Substitutions in a minibinder against tRNA-Val4

The starting design is a 92-residue minibinder that finds no well-defined position on its target, a Bacillaceae protein listed as tRNA-Val4. All structures and binding outcomes here, however reasonable they look, are computed rather than measured.

Target sequence: MSYSYSFTRTPSGRLLIKLPEEVALFSDFIELIATEERADEFISIVDQVMNGTHDEFEILFNAPTVVIKPDVTSVSLADILDNPPPEQYMETEEFRKLILVWKEKLPIRFINEDEEH

Starting design: MVREIEISGGGLLVEIEVSEELSDEFEEVLKRFLEERFPGDFTIKLLPRPRSENDPRTVIRVLISGRGFKSEESWRRFIRSFRRLLRRFLRR

Co-folded model of the target and the binder:
């Protein structure tokens, strides 16, 4: 993936992904994906847009919304805040890779690490 | 009777986490909104997703396609109206 990323955890152990500022709103969407099944479904939707089955596809997932087009995907928080941040964009192929990166972490999403030695 | 329907425009998937207490009311409001405003078939699912024993939650999932709309402008207007409806419940 062309964008840098790192993983962190909340005090409760919940997994987060940090992205560069220019695409940081995508973290808000990605972090809502709780299961490998849901990630695979979103990948399938992306593939259907990239192969022309759909002209575009919009996913409203709680607060964030993504609009997937063949070449570019946007993310926004419109209609949630009185003054939402500007929408952000990434290449749709990179968005697909981001979902895959997140999917690989889902088996350990809620790992309590106070156990160690 | 068999009708062939072409998919034009795009698709929409909405997933919203709401309190279990509000989920039935929200599902009913969504059904009426979609029946009045969306000319095609749609699916609403309720998926349990509790945060804790004291904070029961449900995900409401709506899947629709753009095949019911004749123009991009109509599709856009529908999405804007739908977002306003969702905002009302997210603030409760």
């Amino acid at each position: 993936m062309s964008y840098s990323y790192s993983f962190t955890r909340t005090p409760s152990g919940r997994l987060l992904i940090k992205l560069p500022e220019e695409v940081a709103l995508f973290s808000d969407f990605i972090e809502l994906i709780a299961t490998e099944e849901r990630a695979d479904e979103f990948i399938s939707i992306v593939d259907q847009v990239m192969n022309g089955t759909h002209d575009e596809f919009e996913i409203l997932f709680n607060a964030p919304t993504v609009v997937i087009k063949p070449d570019v995907t946007s993310v926004s928080l419109a209609d949630i805040l009185d003054n939402p941040p500007p929408e952000q964009y990434m290449e749709t192929e990179e968005f697909r890779k981001l979902i895959l990166v997140w999917k690989e972490k889902l088996p350990i999403r809620f790992i309590n690490e106070d156990e160690e030695h | 009777m068999v009708r062939e329907i072409e998919i034009s425009g795009g698709g929409l998937l909405v997933e919203i986490e709401v309190s279990e207490e509000l989920s039935d009311e929200f599902e009913e409001v969504l059904k009426r909104f979609l029946e009045e405003r969306f000319p095609g078939d749609f699916t609403i699912k309720l998926l349990p997703r509790p945060r804790s024993e004291n904070d029961p939650r449900t995900v409401i999932r709506v899947l629709i396609s753009g095949r019911g709309f004749k123009s991009e402008e109509s599709w856009r207007r529908f999405i804007r109206s739908f977002r306003r409806l969702l905002r009302r419940f997210l603030r409760r």

Each design modifies the best one so far, called the working design. Residues belong to the binder unless marked as the target's.

1. The design with glutamate in place of Ser8 and methionine in place of Gly11, modelled with the target, seems a weaker binder. Position 8 lies in a loop and position 11 in the first strand. Neither version docks convincingly, so contacts cannot explain the difference, and the starting design stays.

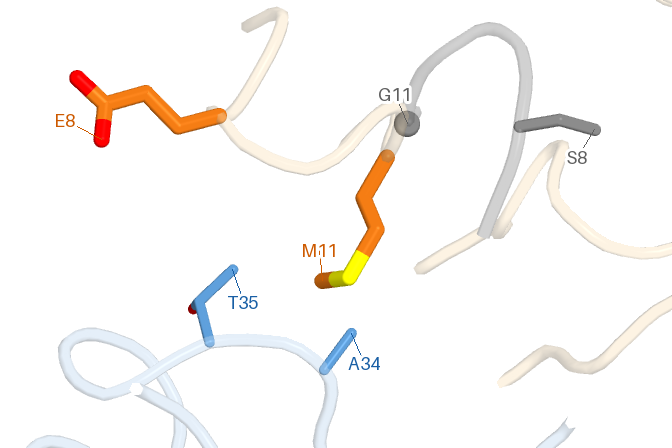
Methionine in place of Gly11 and glutamate in place of Ser8, with the old binder overlaid on the new pose, old side chains gray, new ones orange, and target Ala34 and Thr35 blue. Only one of the repeated predictions is pictured each time, with dashes for its possible hydrogen bonds; the text goes by what most predictions agree on, which may be fewer bonds.

2. With asparagine in place of Gly9, aspartate in place of Glu17, glycine in place of Asn54 and lysine in place of Arg83, predicted binding probably improves. A defined complex appears. Asn9, in a loop, makes a backbone hydrogen bond with target His54, and Asp17, on the first strand, hydrogen-bonds to target Asn62. On the second helix, Lys83 forms a salt bridge with target Glu58 and rests against target Leu60. Gly54 makes no lasting contact. No substitution can be credited alone, and all four enter the working design.

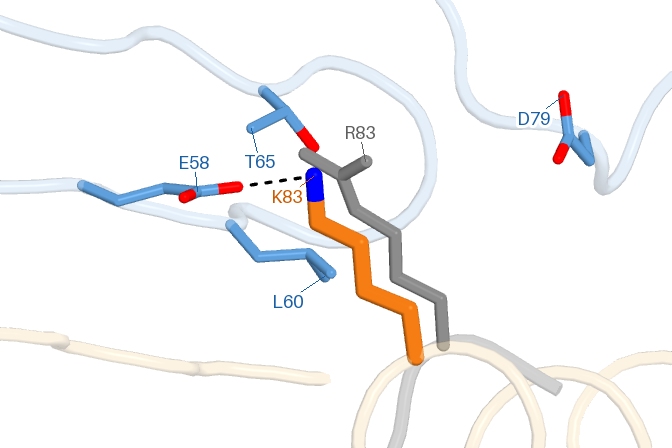
Lysine in place of Arg83, with target Glu58, Leu60, Thr65 and Asp79.

3. Given lysine in place of Gly11, phenylalanine in place of Leu12, glycine in place of Asp17 and tyrosine in place of Arg76, binding is expected to fall far short of the working design's. The complex loses definition. Previously, Gly11 paired with the backbone of target Glu56 and Glu58, and Arg76 formed a salt bridge with target Glu56. Losing that charge, or loosening the strand with glycine, may be responsible.

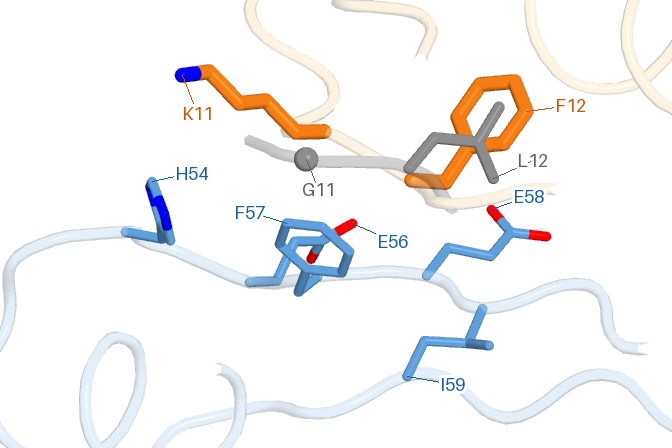
Lysine in place of Gly11 and phenylalanine in place of Leu12, with target His54 and Glu56 through Ile59.

4. The design with glutamate in place of Lys83, tyrosine in place of Leu86 and valine in place of Arg87 seems, as modelled, a much weaker binder. It has no reliable placement. Lys83 and Arg87 had met target Glu58 and Asp79, respectively, so the second helix probably loses attraction, and gains repulsion, where it faces acidic residues.

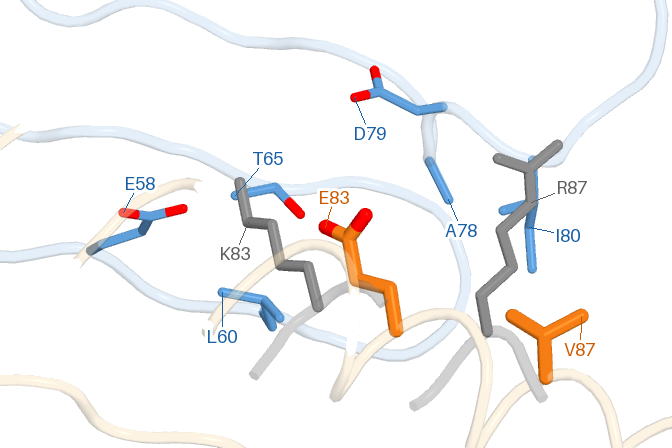
Glutamate in place of Lys83 and valine in place of Arg87, with target Glu58, Leu60, Asp79 and Ile80.

5. With leucine in place of Ile7 and arginine in place of Glu15, computed binding probably deteriorates sharply. Ile7 only grazed target Asp55, whereas Glu15 formed a salt bridge with target Arg38 and paired with the backbone of target Leu60 and Asn62. Setting arginine against arginine is the likelier reason that docking becomes uncertain.

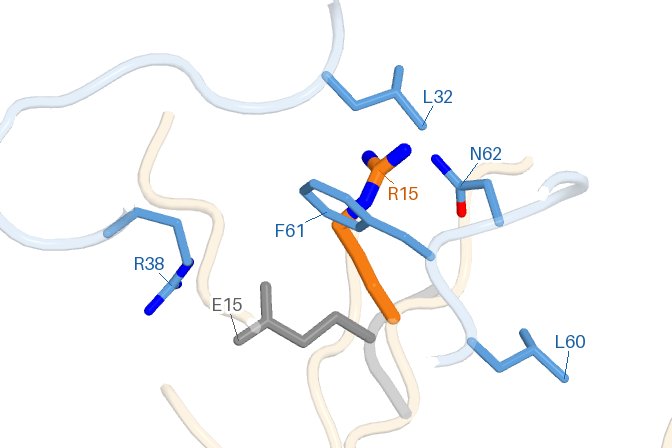
Arginine in place of Glu15, overlaid on the earlier pose, with target Arg38, Leu60, Phe61 and Asn62.

6. Given alanine in place of Glu6 and serine in place of Glu15, the design is expected to trail the working design in binding. Again no clear complex forms. Glu6 had little contact to lose, and serine brings no repulsion, which suggests that the salt bridge from Glu15 to target Arg38 is valuable in itself.

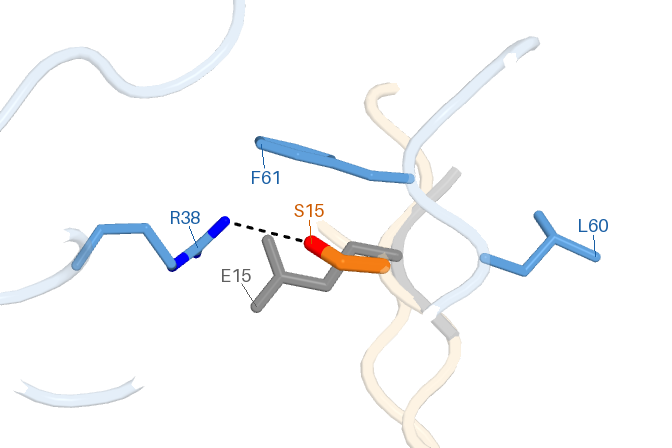
Serine in place of Glu15, with target Arg38, Leu60 and Phe61.

7. The design with isoleucine in place of Gly11, methionine in place of Val14 and asparagine in place of Asp17 appears in the model to be a weaker binder. All three sit on the strand that pairs with the target, where Val14 lay against target Leu60. The added bulk may fit poorly, but without a settled complex the cause stays open.

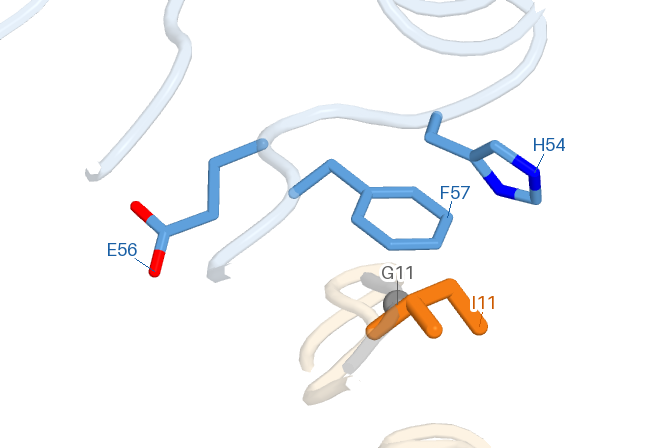
Isoleucine in place of Gly11, with target His54, Glu56 and Phe57.

8. With leucine in place of Ile16 and glutamate in place of Asp17, predicted binding probably persists about unchanged. Leu16 sits more closely against target Leu60 and Asn62. Glu17 keeps the backbone hydrogen bond to target Asn62 but loses the side-chain one, and Lys83 leaves target Leu60. Gains and losses may cancel, and neither substitution is kept.

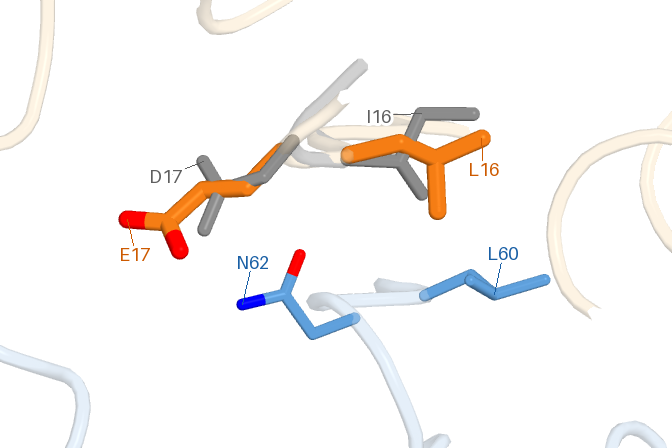
Glutamate in place of Asp17 and leucine in place of Ile16, with target Leu60 and Asn62.

9. Given alanine in place of Glu72 and glutamine in place of Arg76, binding is expected to fall short of the working design's. The second helix sheds a like charge near target Glu56, but also its salt bridge to that residue. The binder's position becomes uncertain, suggesting that the bridge outweighs the repulsion relieved.

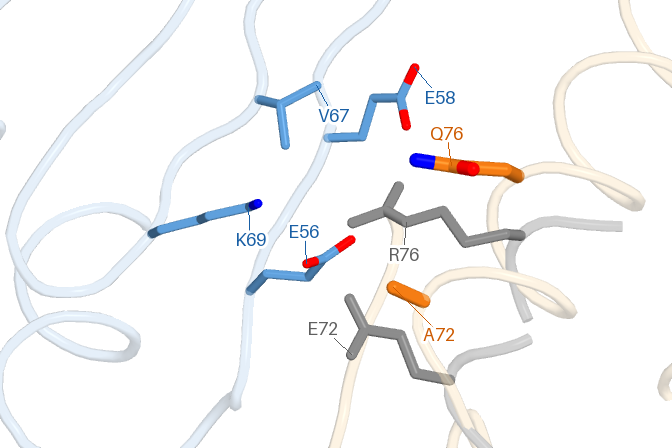
Glutamine in place of Arg76 and alanine in place of Glu72, overlaid on the earlier pose, with target Glu56, Glu58 and Lys69.

10. The design with tyrosine in place of Leu12 and phenylalanine in place of Leu86, modelled with the target, seems a far weaker binder. Leu12 rested on target Glu58 and Leu86 brushed target Leu60. No dependable complex remains, perhaps because aromatic rings crowd the region where strand and helix meet the target.

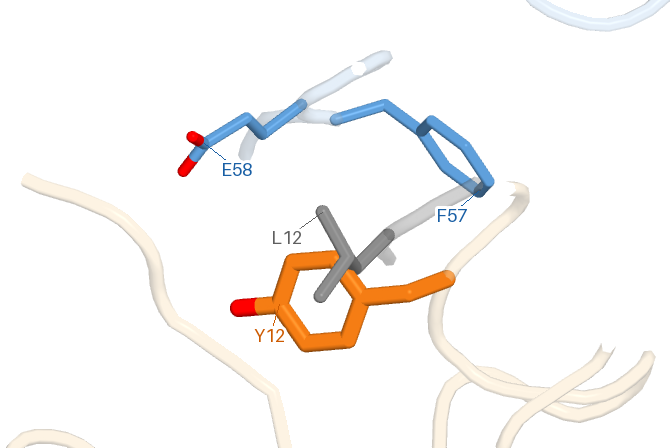
Tyrosine in place of Leu12, with target Phe57 and Glu58.

11. With valine in place of Leu12 and lysine in place of both Arg61 and Arg76, predicted binding probably deteriorates greatly. Arg61, on the third strand, formed a salt bridge with target Glu41, as Arg76 did with target Glu56. Docking loses definition although charge is conserved, so arginine's reach or leucine's packing may matter.

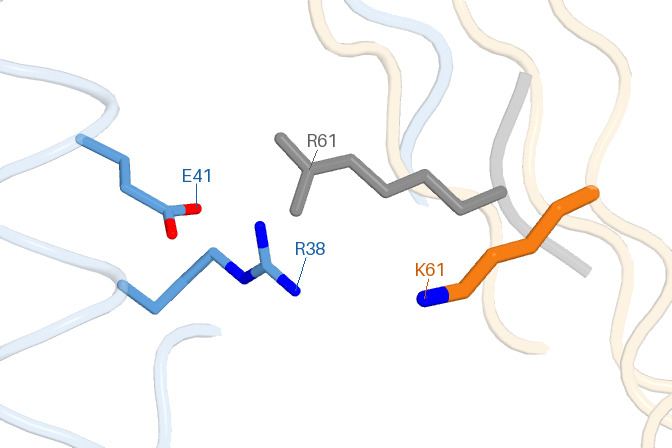
Lysine in place of Arg61, with target Arg38 and Glu41.

12. Given lysine in place of Gly11, glutamine in place of Asp17, lysine in place of Trp75 and glutamate in place of Arg87, binding is expected to lag far behind the working design's. Trp75 had hydrogen-bonded to target Glu56, and Arg87 to the backbone of target Asp79. A new negative charge near that aspartate is one of several possible reasons the binder no longer settles.

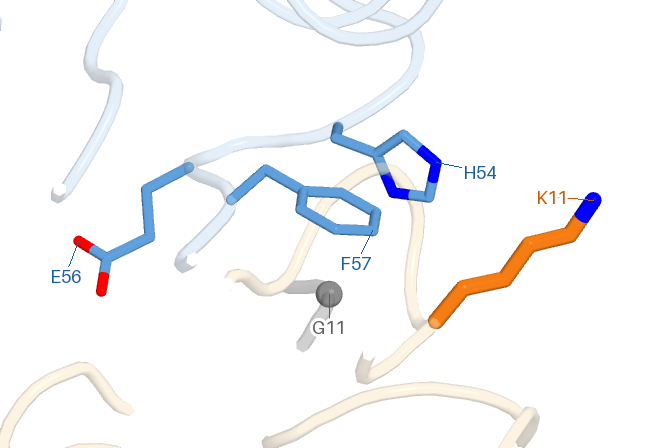
Lysine in place of Gly11, overlaid on the earlier pose, with target His54, Glu56 and Phe57.

13. The design with tyrosine in place of Ile7, phenylalanine in place of Leu13 and lysine in place of both Arg76 and Arg87 seems, as modelled, a weaker binder. Leu13 nestled among target Phe42, Phe57 and Ile59. A rigid ring may suit this hydrophobic patch less well, though the new complex is too uncertain to separate the four effects.

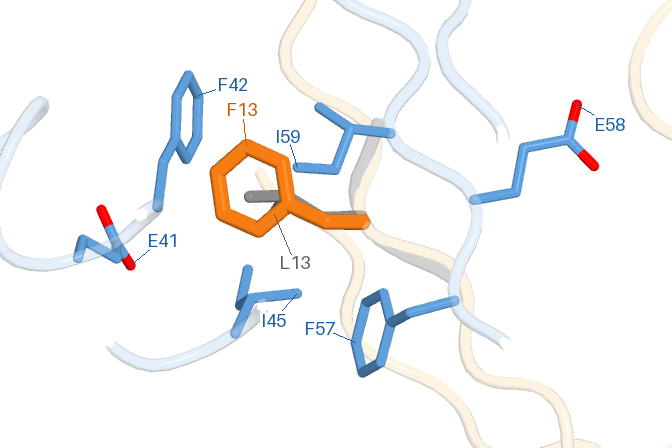
Phenylalanine in place of Leu13, with target Phe42, Ile45, Phe57 and Ile59.

14. With alanine in place of Gly10 and arginine in place of Leu63, computed binding probably improves. Position 10 only skims target His54 and Glu56 either way. On the third strand, Leu63 scarcely reached target Phe57, whereas Arg63 lies against target Ile45 and Phe57, forms a salt bridge with target Glu41 and hydrogen-bonds to target Gln48. A long chain with a charged tip plausibly suits this hydrophobic patch and its polar rim. Both substitutions are carried forward.

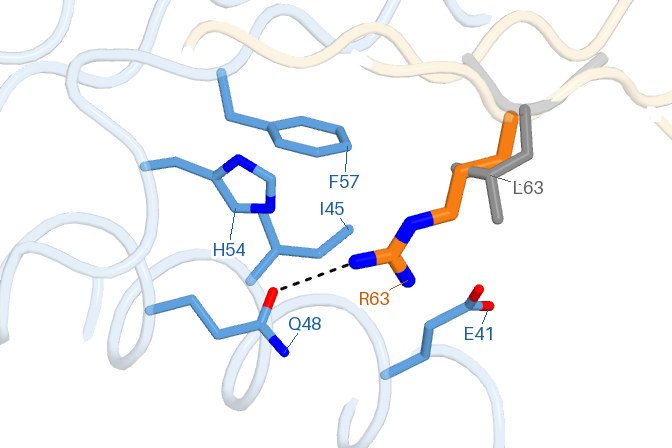
Arginine in place of Leu63, with target Glu41, Ile45, Gln48 and Phe57.

15. Given methionine in place of Gly11 and valine in place of Thr58, the design is expected to surpass the working design in binding. Met11 keeps the backbone pairing and adds packing against target His54 and Phe57, while position 58 has no steady contact. That packing may outweigh the loss of Asn9's hydrogen bond to target His54 and Arg91's salt bridge to target Asp82. Methionine also appears in design 1, so its value may depend on an established interface or on accompanying substitutions. Both changes are kept.

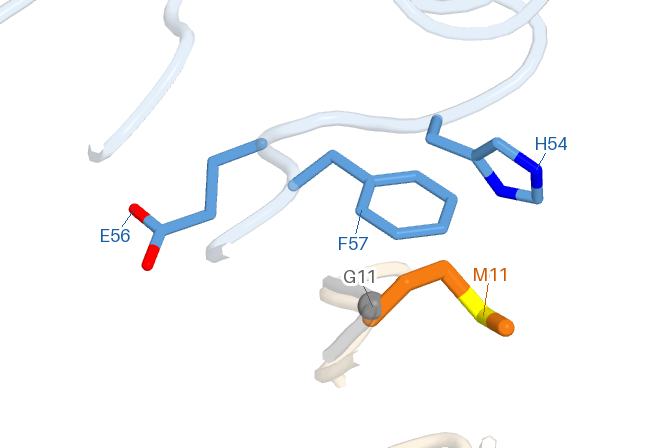
Methionine in place of Gly11, with target His54, Glu56 and Phe57.

16. The design with leucine in place of Val62, valine in place of Ile79 and isoleucine in place of Leu86, modelled with the target, seems a stronger binder. As before, position 62 makes no lasting contact, while 79 and 86 just graze target Glu58 and Leu60. Arg91 regains its salt bridge, but Val14, Arg87 and Leu90 lose interactions. The contacts do not explain the gain, which might reflect internal repacking. All three join the working design.

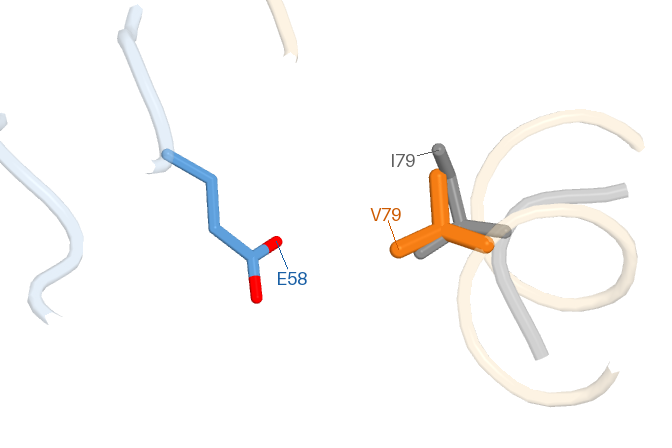
Valine in place of Ile79, with target Glu58.

17. With leucine in place of both Asn9 and Arg63, phenylalanine in place of Leu13 and lysine in place of Arg87, predicted binding probably deteriorates markedly. Backbone pairing survives, and Leu63 touches target Phe57, by now Arg63's only partner. Phe13 trades target Phe57 for target Phe42, and Lys87 trades packing against target Asp79 for a salt bridge with target Asp82. These modest shifts do not account for so large a decline, though Phe13 and Lys87 also occur together in design 13. None is kept.

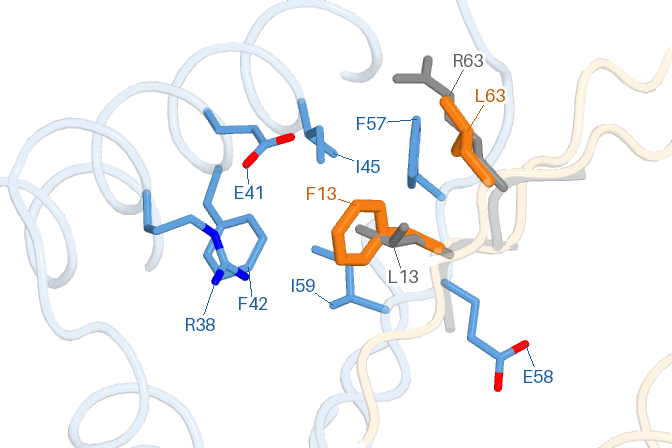
Phenylalanine in place of Leu13 and leucine in place of Arg63, with target Glu41, Phe42, Phe57 and Ile59.

Design 16 is the best overall, with a confidently modelled interface and far better predicted binding than the start.

Final design: MVREIEISNAMLLVEIDVSEELSDEFEEVLKRFLEERFPGDFTIKLLPRPRSEGDPRVVIRLRISGRGFKSEESWRRFVRSFKRLIRRFLRR

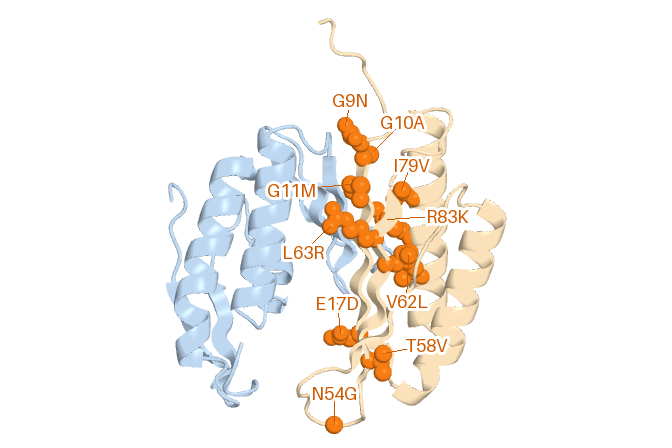
The whole final complex, with the target pale blue, the binder pale orange and side chains that differ from the start as orange spheres.

The predictions favor a binder whose first strand pairs, through the backbone at positions 11, 13 and 15, with the target from Glu56 to Asn62. Flexible hydrophobic side chains, Met11 and Leu13, cover target His54, Phe57 and Ile59, while acidic Glu15 meets target Arg38. Asn9 and Asp17 add backbone hydrogen bonds at either end.

Around this strand, the models favor long, basic side chains facing the target's acids: Arg61 for target Glu41, Arg76 for target Glu56, Lys83 for target Glu58 and Asp79, Arg87 beside target Asp79, and Arg91 for target Asp82. Arginine also appears to suit position 63, although its polar contacts do not persist.

The changes to avoid are charge reversals at 15, 83 and 87, aromatic rings at 12, 13 and 86, lysine or isoleucine at 11, and replacement of Arg61, Arg76 or Arg87, even by lysine. Each occurs only alongside other substitutions, so these cautions remain inferences.